# Substitutions at a minibinder's interface with shikimate kinase

The binder covers a largely helical surface of shikimate kinase from an Acholeplasmataceae bacterium, where aliphatic side chains lie among aspartates and a lysine. All structures here are computed, and the binding outcomes are predicted from them rather than measured.

Target sequence: MKLYLIGMPLSGKSVIGNALAKRLNLEFVDLDDYIEKKVEKTIYELIKKDEGIFRILETDALIDLVVKDNILIATGGGTVINRDNKKLMNGTIIYLDTPLSVLESRLDGSYVRPLLRKNTLQELLEQRIHQYRYFADYTIKTTTIEETVEEIIKVLKEAGLL

Starting minibinder, 81 residues: NNSGGSSSEEQAAARALLRAYRKRARLVVAQLFDRYPISEATKREVRRMAQRVFETDDADESRSLLTDLIGFVNEVKRANQ

Predicted structure:
Amino acid sequence: MKLYLIGMPLSGKSVIGNALAKRLNLEFVDLDDYIEKKVEKTIYELIKKDEGIFRILETDALIDLVVKDNILIATGGGTVINRDNKKLMNGTIIYLDTPLSVLESRLDGSYVRPLLRKNTLQELLEQRIHQYRYFADYTIKTTTIEETVEEIIKVLKEAGLL
Amino acid sequence: NNSGGSSSEEQAAARALLRAYRKRARLVVAQLFDRYPISEATKREVRRMAQRVFETDDADESRSLLTDLIGFVNEVKRANQ
């Protein structure tokens, strides 16, 4: 079994992904952590310097992971920007659909120097929503971590993938 | 040259990427042929796409060609399940 989680920044892809991977006995990879470890720089540093280079590193990480099985990959919020990245996502793609108001509440509770702003989240969603829908095999409205994991498992069972 | 060594490092990085992409192409093709009952016509098409990856000397072009190969391999897997 191979799963990909896509969705907006602050949608909980990593936390939900880690919990789901444990439930399904899958290896868990956070794509941003994978990139940071490989290049020994933070995502913030990479995007601040050159977002275009970060997008190449993102595609390269997907290529690295293409041959892996029994894995859940939590992707970055912008992984869907490059439409060709879908060709590299050779598993079941799940869109974590978190309401904009919930994303904004998580930003308002965030400490300080991430330069995420309320109008930036809305703009990102408007830019990306069609891509999330294009990539996704399934769309899951997020709630609590536990409820969201249970809903994903239910959908996968109903699809005959479990 | 004097721009912090970036030109020499960029060339070495590009060569490393080319080697990695070629290795990935070989692995993806080998796994497909080993695990799926693929027609000889389909095998020829897959080999032709992989050859384009092997022949390019441009890392960006190689990445694009590899992405196309992987996309086609995934389609072939779905058709042969």

Target I63, V66, V67 and L88 form a hydrophobic patch, bordered by D60, D64, D84 and K87. The binder approaches with helix 1 (Y21, R24, L27, Q31, R35) and helix 3 (R63, L66, T67, D68, I70, N74). Each candidate is built on and compared with the reference, the best design so far.

## 1. R63→T + L66→Y

For R63→T + L66→Y, we expect much weaker binding than the reference's. Binder R63 lies against target I56 and T59 and pairs with D60, while binder L66 touches target I63. The candidate cannot be placed reliably, and we cannot separate the shorter side chain's effect from the bulkier one's.

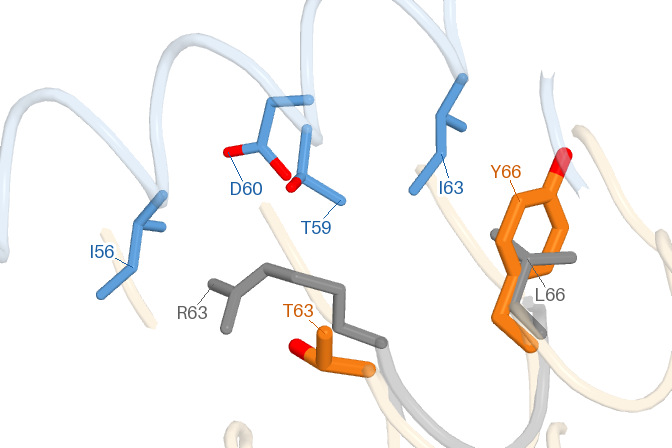
R63→T + L66→Y overlaid on the reference pose near target I56, T59, D60 and I63, with old side chains gray, new ones orange and target residues blue. Each close-up shows one of several predicted models, with close polar atoms joined by dashes; the text goes by what most predictions agree on, which may be fewer bonds.

## 2. R24→K

Bearing R24→K, the binder is predicted to bind with about the same strength. Arginine hydrogen-bonds to the backbone of target I63 and D64 and reaches V67. Lysine keeps the D64 bond and the I63 packing, which may suffice, and binder N74 gains contact with target N90. The reference stays.

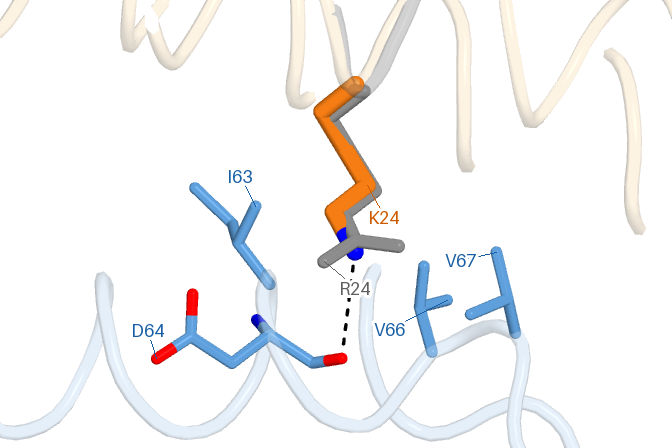
R24→K beside target I63, D64, V66 and V67.

## 3. R24→W + R63→H

Against the reference, R24→W + R63→H loses heavily on predicted affinity. No dependable complex emerges. Both arginines sit by target aspartates, so replacing flexible cations with rigid, largely neutral rings plausibly spoils both charge and fit.

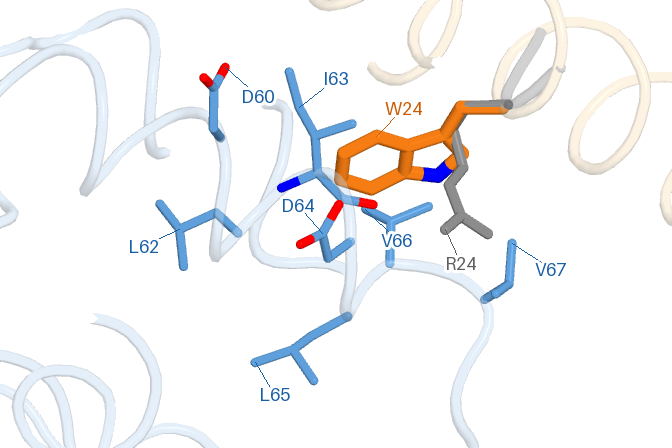
R24→W overlaid on the reference pose near target D60, I63, D64 and V67.

## 4. I70→A

Once I70→A is made, the binder is expected to grip far more loosely. Binder I70 rests against target V66 and L88, and the alanine version finds no convincing placement. A methyl group is probably too short to cover this patch.

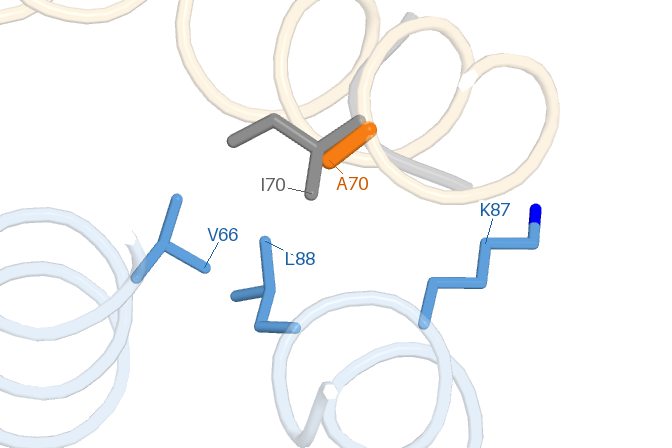
I70→A overlaid on the reference pose near target V66, K87 and L88.

## 5. D68→N

The computed verdict on D68→N is essentially unchanged binding. A salt bridge to target K87 becomes a hydrogen bond, suggesting that a neutral polar partner serves this lysine about equally well. The reference keeps D68.

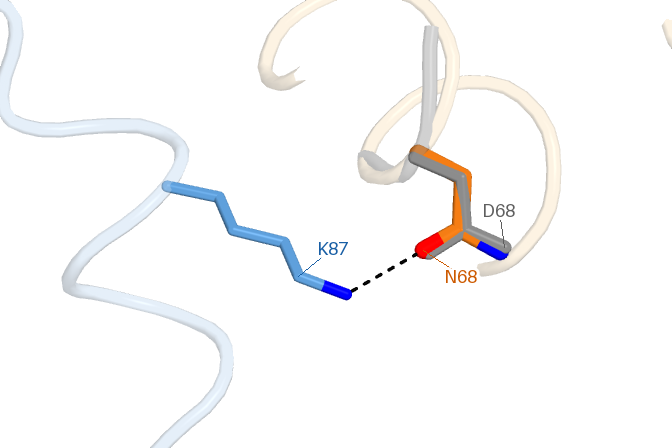
D68→N beside target K87.

## 6. N74→E

For N74→E, we expect weaker binding than the reference's. Asparagine hydrogen-bonds to the backbone of target K87, whereas glutamate touches and bonds to target N90. A carboxylate cannot donate a hydrogen bond to a backbone carbonyl, and the new contact apparently fails to compensate.

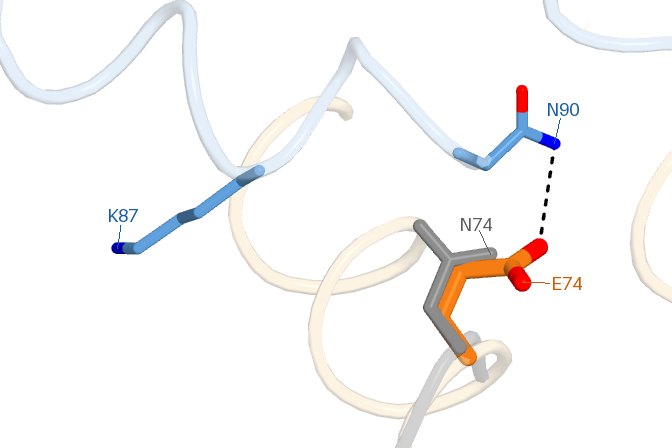
N74→E beside target K87 and N90.

## 7. Q31→V

With Q31→V, the binder is predicted to bind less strongly. Glutamine lies against target V67, but valine makes no lasting contact with the target. Reach seems to matter more here than hydrophobicity.

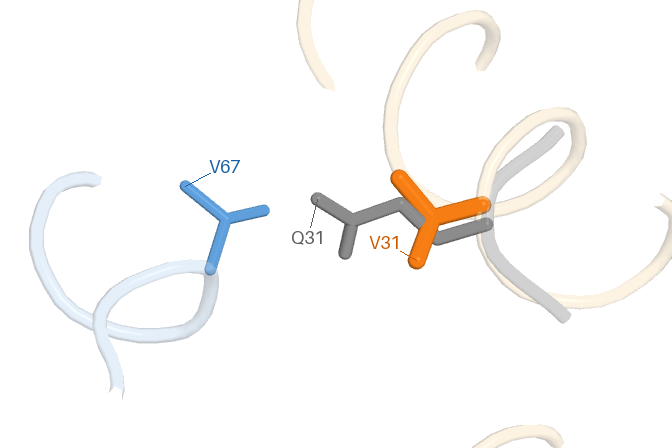
Q31→V near target V67.

## 8. T67→I + N74→L

Against the reference, T67→I + N74→L loses on computed affinity. Isoleucine keeps threonine's contacts with target D84, K87 and L88, while leucine trades the K87 backbone bond for packing against N90. Binder R24 gains a salt bridge to target D64 but loses its bond to target I63, and binder R63 leaves target T59. The missing K87 bond echoes candidate 6, although either substitution could be responsible.

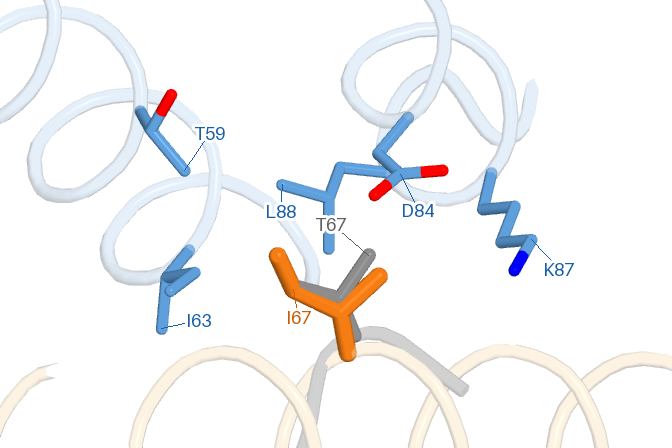
T67→I among target T59, I63, D84, K87 and L88.

## 9. V28→F + R63→I

After V28→F + R63→I, the modelled grip is much looser. Phenylalanine settles against target V66 and V67, which valine only grazes. Isoleucine touches target T59 and I63 but gives up arginine's I56 contact and D60 salt bridge.

Binder R24 exchanges its backbone bonds for salt bridges to target D60 and D64, and binder D68 comes close to the like-charged target D84. Together, these changes may outweigh the added packing.

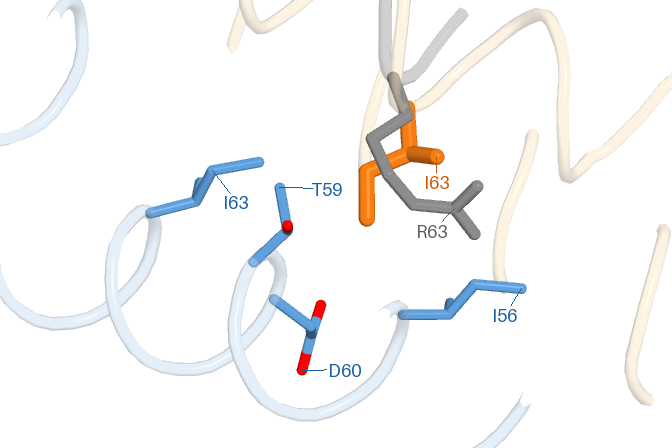
R63→I beside target I56, T59, D60 and I63.

## 10. T67→W

The prediction for T67→W is sharply reduced binding. Threonine fits among target D84, K87 and L88, and with tryptophan the binder's position becomes uncertain. The indole is probably too large for this space.

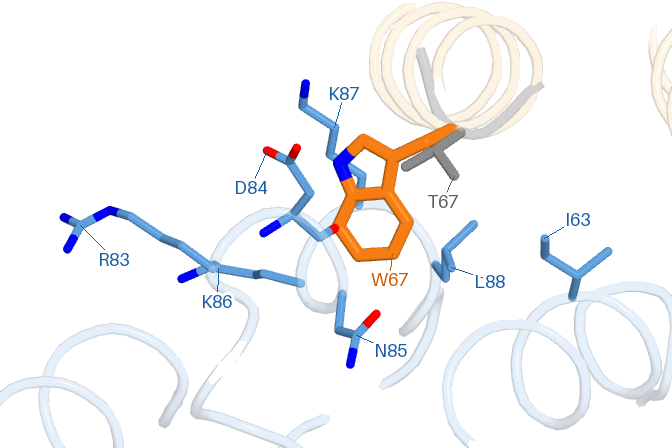
T67→W overlaid on the reference pose near target I63, D84, K87 and L88.

## 11. R35→Y + T67→R

For R35→Y + T67→R, we expect far weaker binding. There is no trustworthy complex to inspect. Tyrosine removes the charge that pairs binder R35 with target D69, and arginine puts a long cation where threonine meets target K87. Either could be costly.

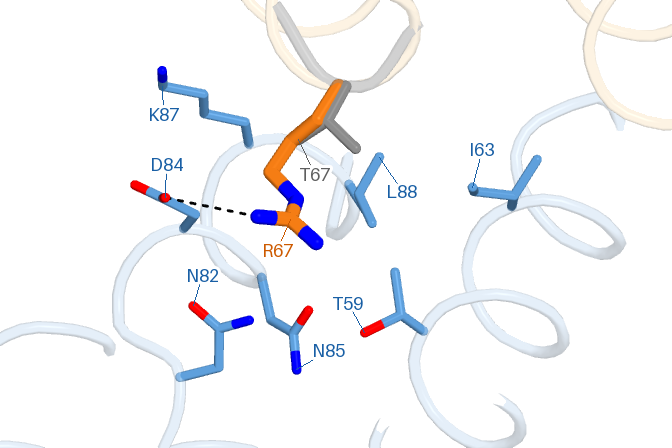
T67→R among target T59, I63, D84, K87 and L88.

## 12. L66→F

Bearing L66→F, the binder is predicted to bind much less strongly. Leucine touches target I63, and phenylalanine also reaches V66 and L88. Elsewhere, binder Y21 shifts its packing from target D60 to I63, binder Q31 leaves target V67, and binder R24 and N74 gain contacts. The ring may disturb how the helices sit, but the contacts alone do not explain so large a loss.

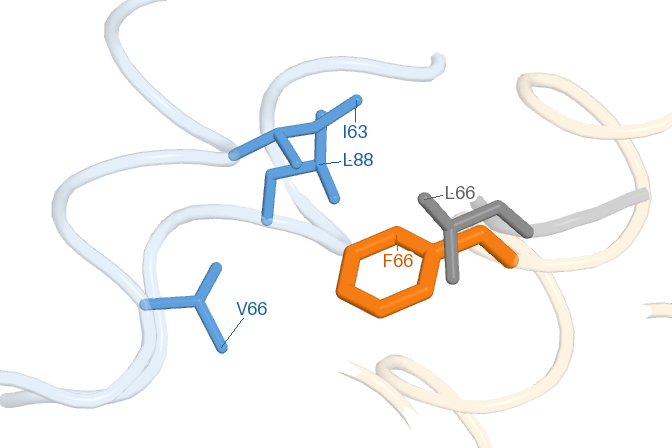
L66→F beside target I63, V66 and L88.

## 13. T67→V

Against the reference, T67→V wins on predicted affinity. Valine meets the same target residues, D84, K87 and L88. Exchanging a hydroxyl for a methyl preserves the shape and probably suits L88 and the aliphatic stem of K87, without the bulk of isoleucine, tryptophan or arginine. This candidate becomes the reference.

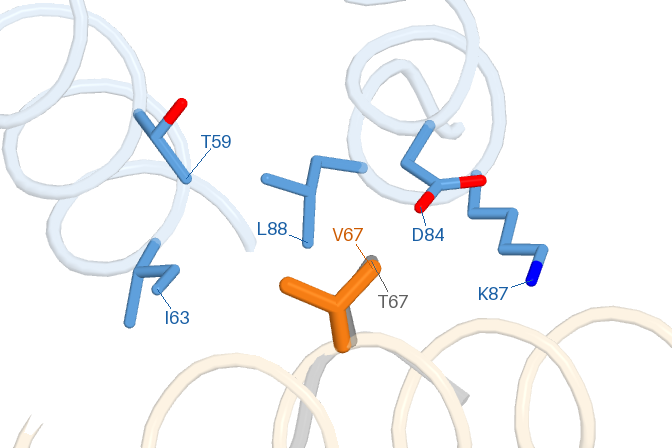
T67→V among target T59, I63, D84, K87 and L88.

## 14. R63→F + G71→E

Once R63→F + G71→E is made, we expect a far looser grip. In the current reference, binder R63 lies against target I56 and T59, and binder G71 only brushes target K87. The candidate has no well-defined placement. The ring may fit poorly, or glutamate may crowd the space that glycine leaves open.

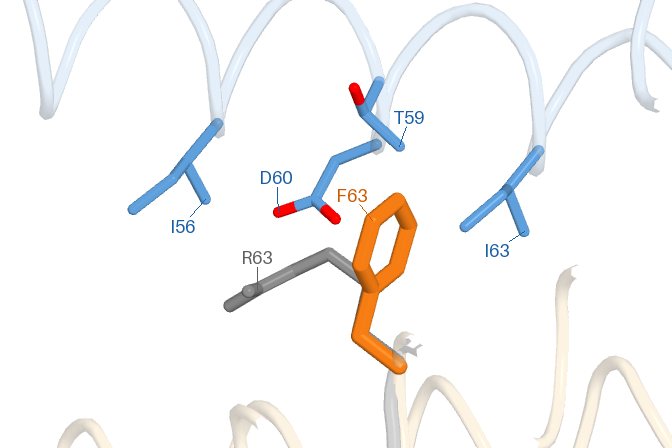
R63→F overlaid on the reference pose near target I56, T59, D60 and I63.

## 15. R24→K + L27→E

The computed verdict on R24→K + L27→E is improved binding. Lysine keeps the packing against target I63 and D64 and the D64 backbone bond, but drops arginine's I63 bond, D64 salt bridge and V67 contact. Glutamate lies against target V67, whereas binder L27 has no persistent contact in this reference.

R24→K alone is neutral in candidate 2, which points toward E27 or the pairing, though that comparison predates T67→V. Both substitutions enter the reference.

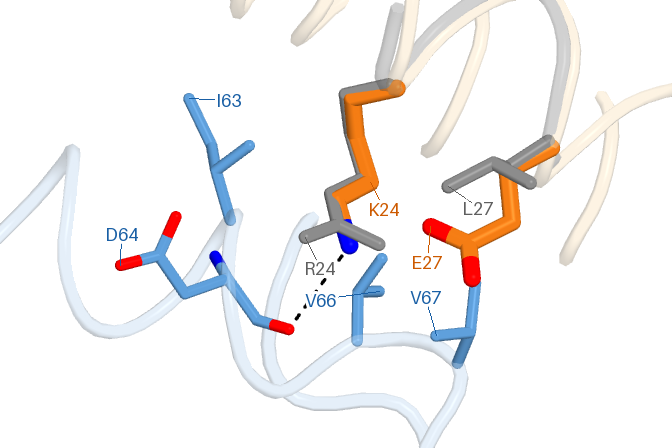
R24→K + L27→E beside target I63, D64, V66 and V67.

## 16. E27→Q

For E27→Q, we expect binding on par with the reference's. Glutamine also touches target V67, although binder Q31 loses its hydrogen bond to that residue's backbone. The negative charge therefore seems dispensable. The reference keeps E27.

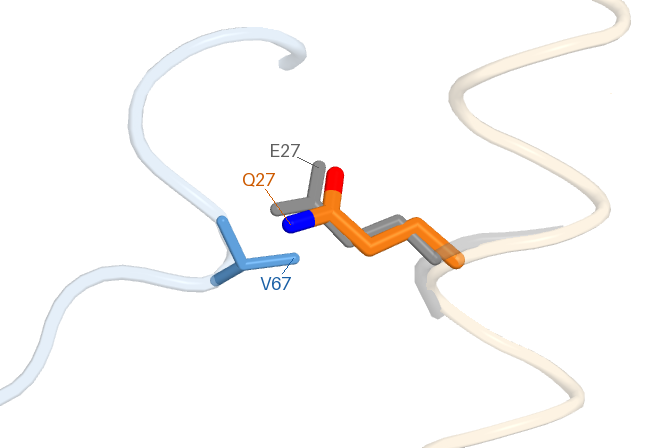
E27→Q beside target V67.

## 17. I70→L + N74→T

With I70→L + N74→T, the binder is predicted to bind far less strongly. Leucine retains isoleucine's contacts with target I63, V66 and L88. Threonine still touches target N90 but loses the K87 backbone bond, and binder Q31 disengages from target V67. Threonine may be too short, though leucine's different branching could also contribute.

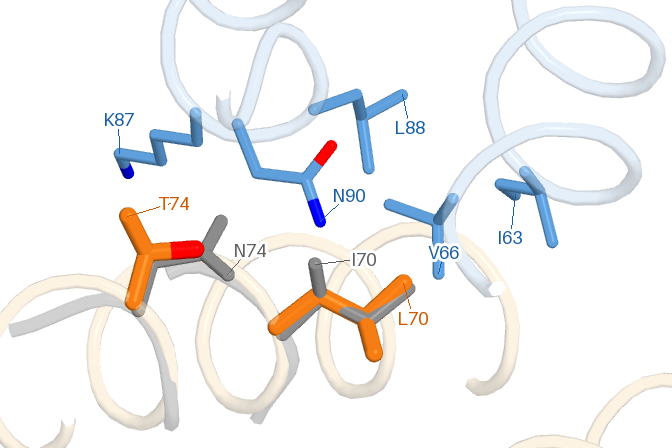
I70→L + N74→T among target I63, V66, K87, L88 and N90.

## 18. Y21→R + N74→Q

Against the reference, Y21→R + N74→Q loses by a wide margin on computed affinity. Arginine replaces tyrosine's packing and hydrogen bond at target D60 with a salt bridge. Glutamine preserves asparagine's contacts with target K87 and N90, while binder R63 leaves target I56 and T59. The new arginine may displace R63, but neither substitution is tested alone.

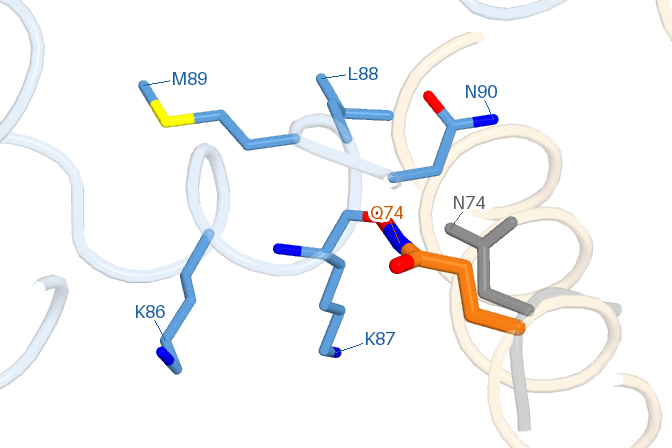
N74→Q beside target K87, L88 and N90.

## What this target wants from a binder

The best design is candidate 15, carrying R24→K + L27→E + T67→V. It is predicted to bind far better than the starting design, with a confidently modelled interface.

Final sequence: NNSGGSSSEEQAAARALLRAYRKKAREVVAQLFDRYPISEATKREVRRMAQRVFETDDADESRSLLVDLIGFVNEVKRANQ

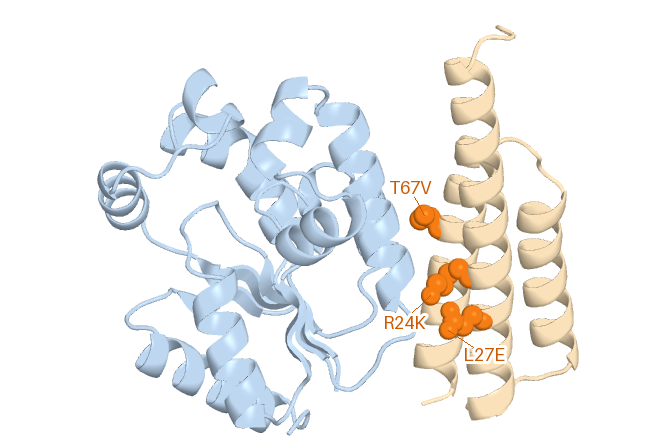
The final complex, with the target pale blue, the binder pale orange and side chains that differ from the start as orange spheres.

On binder helix 3, the predictions favor closely sized aliphatic side chains: leucine at 66 against target I63, valine at 67 against target K87 and L88, and isoleucine at 70 across target I63, V66 and L88. Around these, they favor asparagine at 74 for the K87 backbone and aspartate or asparagine at 68 for its side chain. Arginine at 63 also appears worth keeping, although it is only ever replaced alongside another substitution.

On binder helix 1, they favor side chains with reach and polar ends: tyrosine at 21 for target D60, lysine at 24 for the D64 backbone, and glutamate or glutamine at 27 with glutamine at 31 for target V67.

The predictions argue against aromatic bulk at binder positions 66 and 67, shortening 31 or 70, and giving up the backbone hydrogen bond at 74.